Biochemist: The target is a UTRA domain-containing protein: MACAARYYRPEHVEGTPITDPKPGTATPGGGFAVLTVQGLEPDHMTETIRARMPTPEEVDELELPSGEPVVVLHRTTFTVEDVPVEFARGVHAASRFAWTYSFQIPD

The starting binder is this nanobody: QVQLQESGGGLVQPGGSLRLSCAASGSIYDIDIMGWYRQDPGKGRELVALIIIDGFTYYAGSVKGRFTISRDNAKNTVYLEMSSLKPEDTAVYYCNAIIFDIKNKLHSFWGQGTQVTVSS

Predicted complex (target, then binder):
Amino acid sequence: MACAARYYRPEHVEGTPITDPKPGTATPGGGFAVLTVQGLEPDHMTETIRARMPTPEEVDELELPSGEPVVVLHRTTFTVEDVPVEFARGVHAASRFAWTYSFQIPD
Amino acid sequence: QVQLQESGGGLVQPGGSLRLSCAASGSIYDIDIMGWYRQDPGKGRELVALIIIDGFTYYAGSVKGRFTISRDNAKNTVYLEMSSLKPEDTAVYYCNAIIFDIKNKLHSFWGQGTQVTVSS
Repeated sequence: MACAARYYRPEHVEGTPITDPKPGTATPGGGFAVLTVQGLEPDHMTETIRARMPTPEEVDELELPSGEPVVVLHRTTFTVEDVPVEFARGVHAASRFAWTYSFQIPD
Repeated sequence: QVQLQESGGGLVQPGGSLRLSCAASGSIYDIDIMGWYRQDPGKGRELVALIIIDGFTYYAGSVKGRFTISRDNAKNTVYLEMSSLKPEDTAVYYCNAIIFDIKNKLHSFWGQGTQVTVSS
């Protein structure tokens, strides 16, 4: 079951690439990493955050009240050479999720 | 549930060009990653190129600089522009689509393949 296995995940799970999360290891709206060839070192990442109205399946799965939007996060992790090694996606109820960032301001 | 329709393969002389297309239909989820794989006669299948929904791309070293992947998210269609083709590029090319469902379960879908043949 090799699919998105071309992306390195910074997780320490040994064995084959994860192409179908096991029961109990994935949660609705949680992040998800796709493994690639081991040994590729992550260097930087890009996150894309967008809001949209949910699909009917998302309303059911997240138990959303009428009119509540979702927030979708995509995260792509790259090597220093800009090779993508991980892609993660999450879908979150807007009322139950927040992002917080901390970083140093460069000179 | 997701169906992939490939087109654009064929016979071409060395140094020639081809454009592959693959349209996806039937998905109720965003298609997070689309890509092209190939299987040479007598060899295993290998990744050629992929493109992430946000536009980031990856290319196998053997095709970098010669092939260009692109996608049209509104049409759920991925393209592979192949130039400077070599006999070593001869293979069946398969379109791939990766979808993460609401439970973050990964689903992978494949096209039936299109033959690319590069010979004099």

Structural biologist: All structures and outcomes here are computed rather than measured, so experiments might disagree.

Biochemist: What do I33V, D54V and K103H do in the first trial?

Structural biologist: Binder Ile33 rests against target Tyr7 and Phe87, Asp54 hydrogen-bonds to target His74, and Lys103 meets target Glu61. The changes are predicted to impair binding, so the starting design remains the parent. The variant has no reliable pose, but valine cannot make that hydrogen bond, which may contribute.

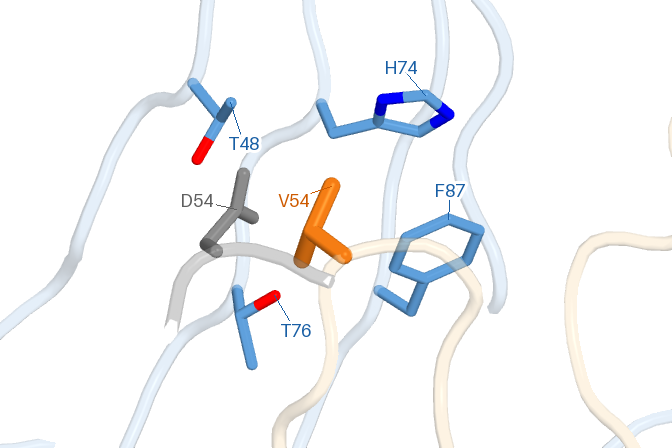
D54V is shown with the old side chain gray, the new one orange, and target Thr48, His74, Thr76 and Phe87 blue. The close-ups each come from a single predicted structure, whose polar contacts are dashed; the text counts only contacts that most of the models share.

Biochemist: What about D30W, I53Y and N104R?

Structural biologist: Binder Asp30 forms a salt bridge with target Arg50, Ile53 contacts target His74 and Phe87, and Asn104 grazes target Gly29, Gly31 and Arg89. This set is predicted to destabilize the complex greatly. Its placement is uncertain, though removing an acid and adding a base near target arginines could be unfavorable.

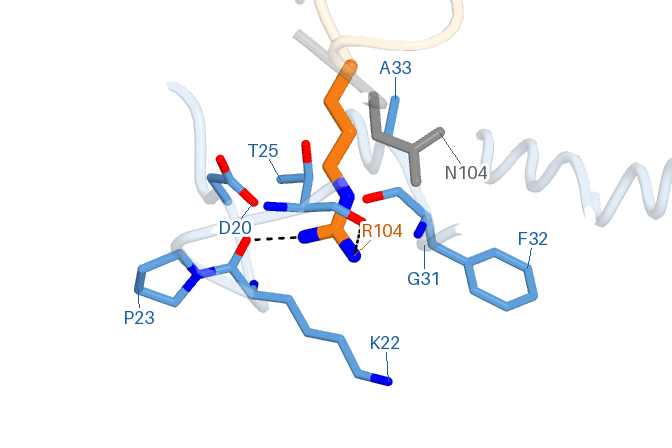
N104R appears with target residues including Asp20, Lys22, Gly31 and Phe32.

Biochemist: And I33G, I52Y and I102N?

Structural biologist: Binder Ile33 and Ile52 both touch target Phe87, while Ile102 lies against target Glu57, Glu58 and Glu61. The modelled interface deteriorates sharply. No dependable pose emerges, perhaps because three aliphatic contacts are disturbed at once.

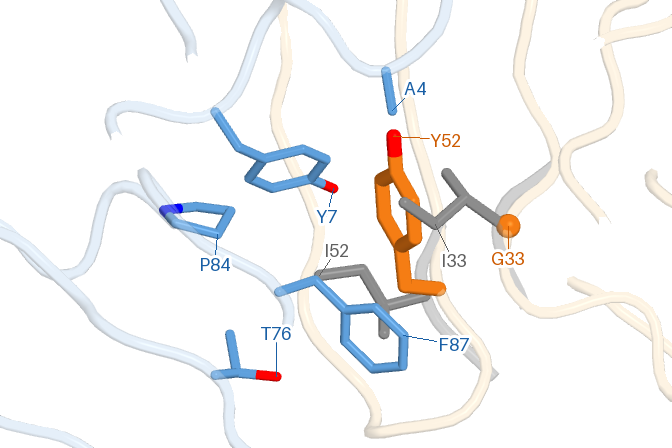
I52Y and I33G are overlaid on the parent's pose, near target Tyr7, Thr76 and Phe87.

Biochemist: How do I33L and N104D fare?

Structural biologist: Binder Ile33 spans target Tyr7 and Phe87, whereas Asn104 makes only glancing contacts. The pair is predicted to impair binding. In a shifted pose, Asp104 forms a salt bridge with target Arg89, but Leu33 keeps only target Phe87. The lost packing may outweigh the new charge pair.

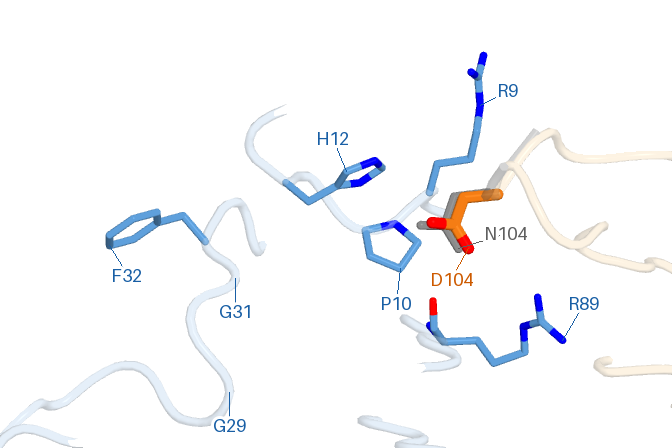
N104D is drawn with target Gly29, Gly31, Phe32 and Arg89.

Biochemist: What happens with L50R, I52Q and I53F?

Structural biologist: Binder Leu50 has no consistent partner, while both isoleucines touch target Phe87. The changes are predicted to destabilize the complex severely. No trustworthy pose is available, but polar groups and added bulk may suit that hydrophobic patch poorly.

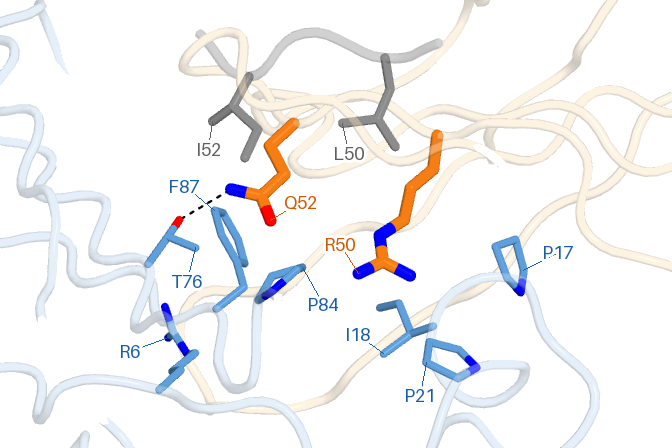
I52Q and L50R appear with target Arg6, Thr76, Pro84 and Phe87.

Biochemist: What about D30E and I102V?

Structural biologist: Binder Asp30 pairs with target Arg50, and Ile102 leans on target Glu57, Glu58 and Glu61. This trial is predicted to improve binding and becomes the parent. Val102 keeps those neighbors, while Glu30 only brushes target Arg52. The binder repositions, with its Tyr29 reaching target Thr55, its Tyr37 meeting target Thr19, and its Arg45 forming a salt bridge with target Asp20. The benefit may therefore be indirect.

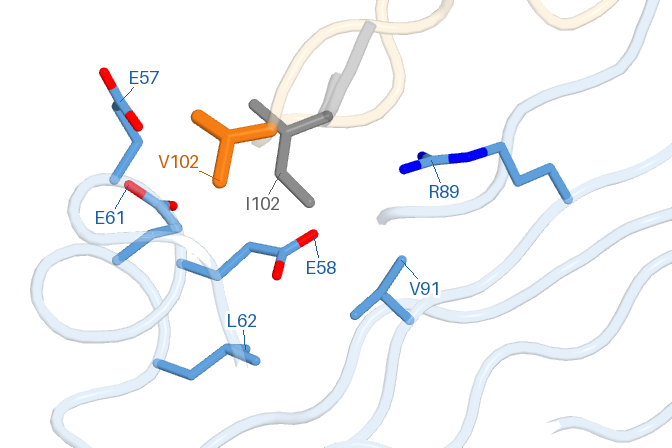
I102V is shown beside target Glu57, Glu58 and Glu61.

Biochemist: And E30Y with I52A?

Structural biologist: Binder Glu30 skims target Arg52, and Ile52 now contacts target Leu35 and Phe87. The modelled interface deteriorates greatly. The new pose is unresolved, but alanine plausibly leaves a gap beside that ring, and tyrosine removes a charge near the arginine.

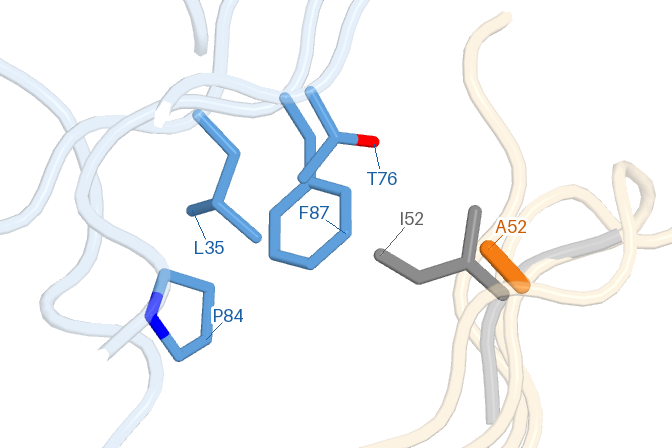
I52A appears with target Leu35, Thr76, Pro84 and Phe87.

Biochemist: What do Y29N and L106R do?

Structural biologist: Binder Tyr29 lies against target Arg52 and Thr55, and Leu106 against target Pro23 and Ala33. The pair is predicted to destabilize the complex. Asn29 hardly reaches target Thr55, Arg106 grazes target Ile18, and the shifted binder loses its salt bridge to target Asp20. Reduced packing is a likely cause.

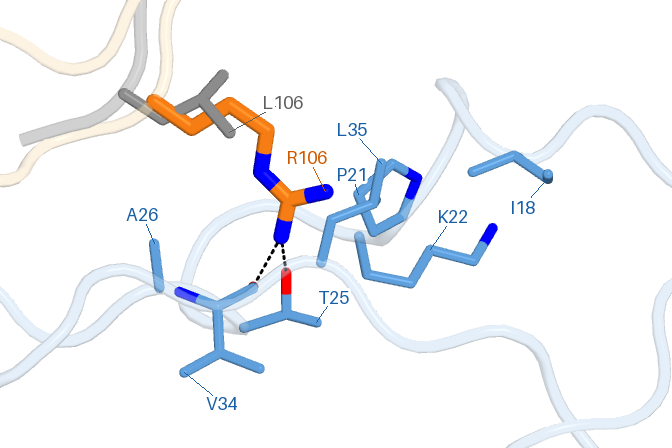
L106R is drawn with target Ile18, Pro21, Lys22 and Leu35.

Biochemist: How about D54T, F56I and L106I?

Structural biologist: Binder Asp54 touches target Thr48 and hydrogen-bonds to target His74. Phe56 covers target Thr46, Thr76 and Phe78, and Leu106 still meets target Pro23 and Ala33. The changes are predicted to stabilize the complex, and all are carried forward.

Thr54 keeps its packing without the hydrogen bond, and Ile56 retains target Thr46 and Phe78. The pose moves, placing Ile106 on target Ala5, Arg6 and Tyr7. Binder Ile33 gains target Tyr7, Leu50 gains target Phe87, and Glu30 pairs with target Arg52, though contacts with target Thr19 and Asp20 go. Better packing across the target's strands may explain the gain, but no single change can be credited.

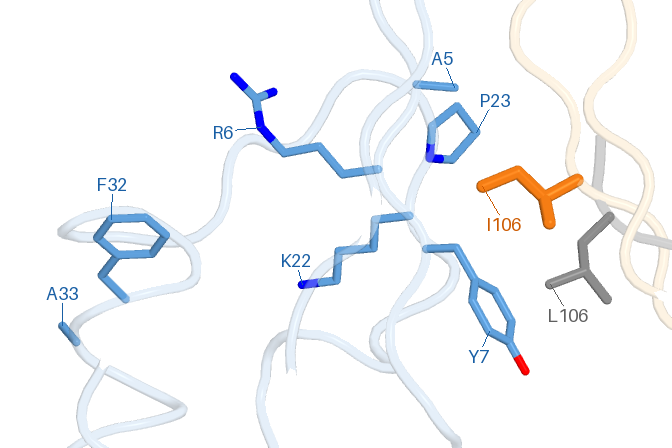
L106I appears with target Ala5, Arg6, Tyr7, Pro23 and Ala33.

Biochemist: What follows from I33F, I56V and H107N?

Structural biologist: Binder Ile33 touches target Tyr7 and Phe87, Ile56 touches target Thr46 and Phe78, and His107 lacks a stable partner. This trial is predicted to impair binding severely. As the pose shifts, Phe33 loses target Tyr7, as does binder Ile98, and Val56 loses target Thr46. The isoleucines' shape probably matters beyond their hydrophobicity.

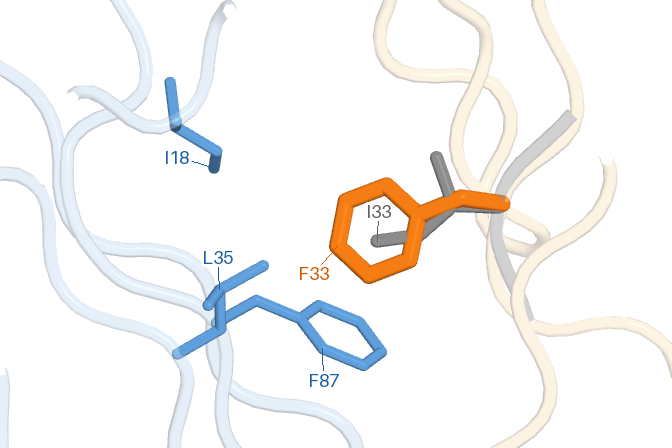
I33F is shown near target Ile18, Leu35 and Phe87, with the parent overlaid on the new pose.

Biochemist: And N96I with F100G?

Structural biologist: Binder Asn96 brushes target Tyr7, while Phe100 nestles against target Ala5, Tyr7 and Arg89. The modelled interface deteriorates sharply. Ile96 finds no lasting contact, Gly100 keeps only a backbone hydrogen bond to target Arg89, and binder Ile33 and Ile98 slip off target Tyr7. The ring may help organize the surrounding packing.

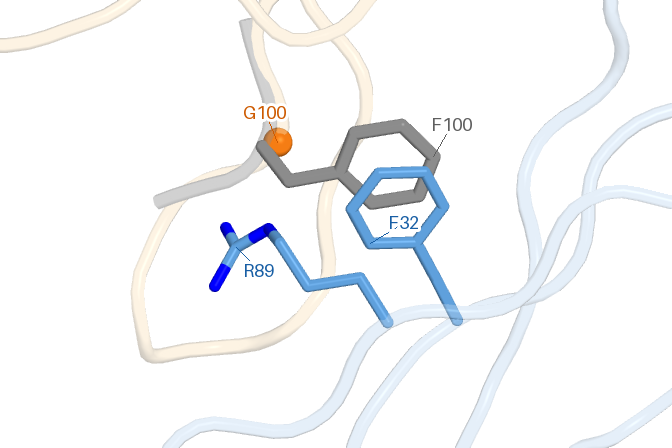
F100G appears with target Phe32 and Arg89, with the parent overlaid on the new pose.

Biochemist: What about D32N, I52W and D101E?

Structural biologist: Binder Asp32 forms a salt bridge with target Arg89, which binder Asp101 just reaches, and Ile52 contacts target Thr76 and Phe87. These changes are predicted to destabilize the complex greatly. Trp52 keeps both partners and adds a hydrogen bond to the threonine, but Asn32 merely grazes target His74 and Arg89, and Glu101 has no regular contact. Losing the salt bridge is a plausible cause, though tryptophan's bulk could also count.

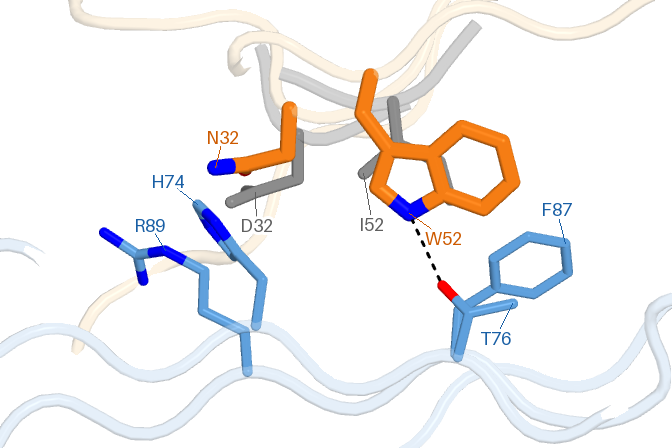
I52W and D32N are drawn with target His74, Thr76, Phe87 and Arg89.

Biochemist: How do Y29S, N104G and I106G fare?

Structural biologist: Binder Tyr29 meets target Arg52 and Thr55. Asn104 touches target Cys3 and Ala5, hydrogen-bonding to the cysteine's backbone, and Ile106 covers target Ala5 through Tyr7. The set is predicted to impair binding. Ser29 and Gly106 disengage, and Gly104 only skims the target strand, suggesting that too much packing is removed.

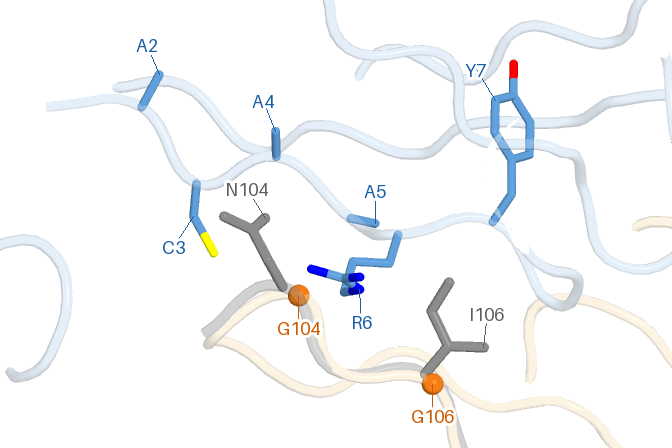
N104G and I106G appear alongside target Ala2 through Tyr7.

Biochemist: And T54D, N104G and I106E?

Structural biologist: Binder Thr54 contacts target Thr48 and His74, while Asn104 and Ile106 line that same strand. Here the modelled interface deteriorates greatly. Asp54 hydrogen-bonds to target Thr48 but leaves the histidine, and neither Gly104 nor Glu106 holds a contact in the altered pose. Glutamate is probably a poor substitute for isoleucine's nonpolar surface.

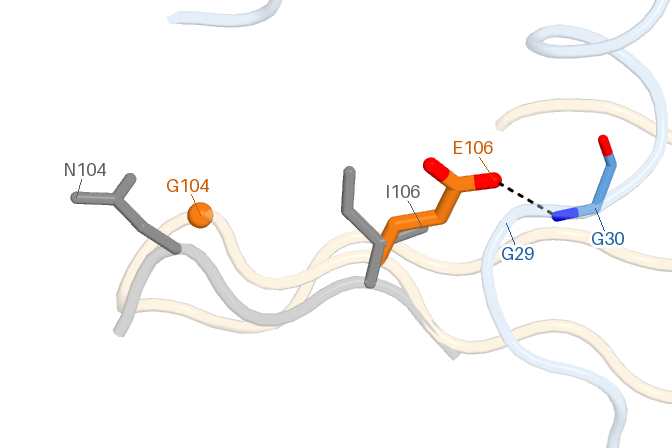
I106E and N104G are shown with target Gly29 and Gly30, with the parent overlaid on the new pose.

Biochemist: What do L50H, T54S and N104E do?

Structural biologist: Binder Leu50 touches target Phe87, Thr54 meets target Thr48 and His74, and Asn104 bonds to the backbone of target Cys3. The trial is predicted to destabilize the complex. His50 contacts target Pro84 and Phe87, but Ser54 keeps only target Thr48, Glu104 rests on target Ala4, and binder Ile52 loses target Thr76. Thinner packing around binder positions 52 and 54 may be responsible.

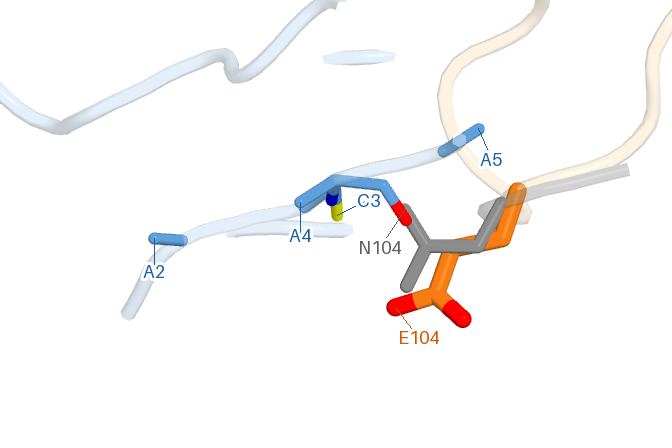
N104E appears with target Ala2, Cys3, Ala4 and Ala5.

Biochemist: What about Y29F, N104G and S108D?

Structural biologist: Binder Tyr29 lies on target Arg52 and Thr55, Asn104 on target Cys3 and Ala5, and Ser108 has no consistent partner. The modelled interface improves, making this the parent. Phe29 keeps both contacts, so the hydroxyl seems dispensable. Gly104 skims target Cys3 through Ala5, and Asp108 brushes target Tyr7 and Pro10. Binder Phe100 gains target Arg6, while Glu30 loses its salt bridge to target Arg52. These contacts do not clearly explain the gain, and N104G also appears in two unfavorable trials.

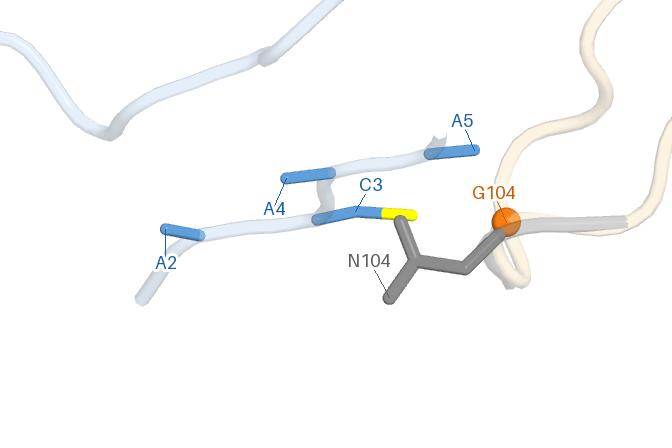
N104G is drawn beside target Ala2, Cys3, Ala4 and Ala5.

Biochemist: Which design is best overall?

Structural biologist: That one, carrying Y29F, D30E, D54T, F56I, I102V, N104G, L106I and S108D. Together they are predicted to improve binding greatly over the start, with a confidently modelled interface. Its sequence is: QVQLQESGGGLVQPGGSLRLSCAASGSIFEIDIMGWYRQDPGKGRELVALIIITGITYYAGSVKGRFTISRDNAKNTVYLEMSSLKPEDTAVYYCNAIIFDVKGKIHDFWGQGTQVTVSS

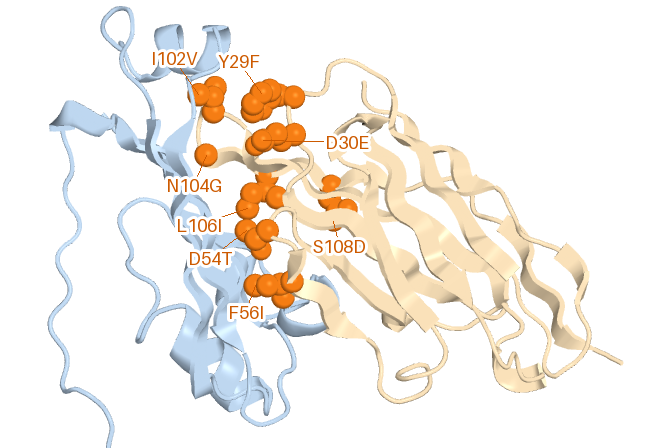
The whole final complex shows the target pale blue, the binder pale orange, and side chains differing from the start as orange spheres.

Biochemist: So what does this target want from a binder?

Structural biologist: The predictions favor a hydrophobic center, with binder Ile33, Leu50 and Ile52 around target Phe87, and binder Ile33, Ile98, Phe100 and Ile106 around target Tyr7. They also favor acids facing arginines: binder Asp32 pairs with target Arg89 and, in the final model, binder Glu30 with target Arg50.

Around that center, they favor an aromatic binder residue 29 against target Arg52 and Thr55, plus compact branched side chains: Thr54 on target Thr48 and His74, Ile56 on target Thr46, and Val102 on the target's helical glutamates.

They disfavor replacing binder Ile33 or Ile52, neutralizing Asp32, removing the rings at 29 or 100, and putting glycine or a charge at 106. Because every trial combines changes, each of these preferences remains an inference.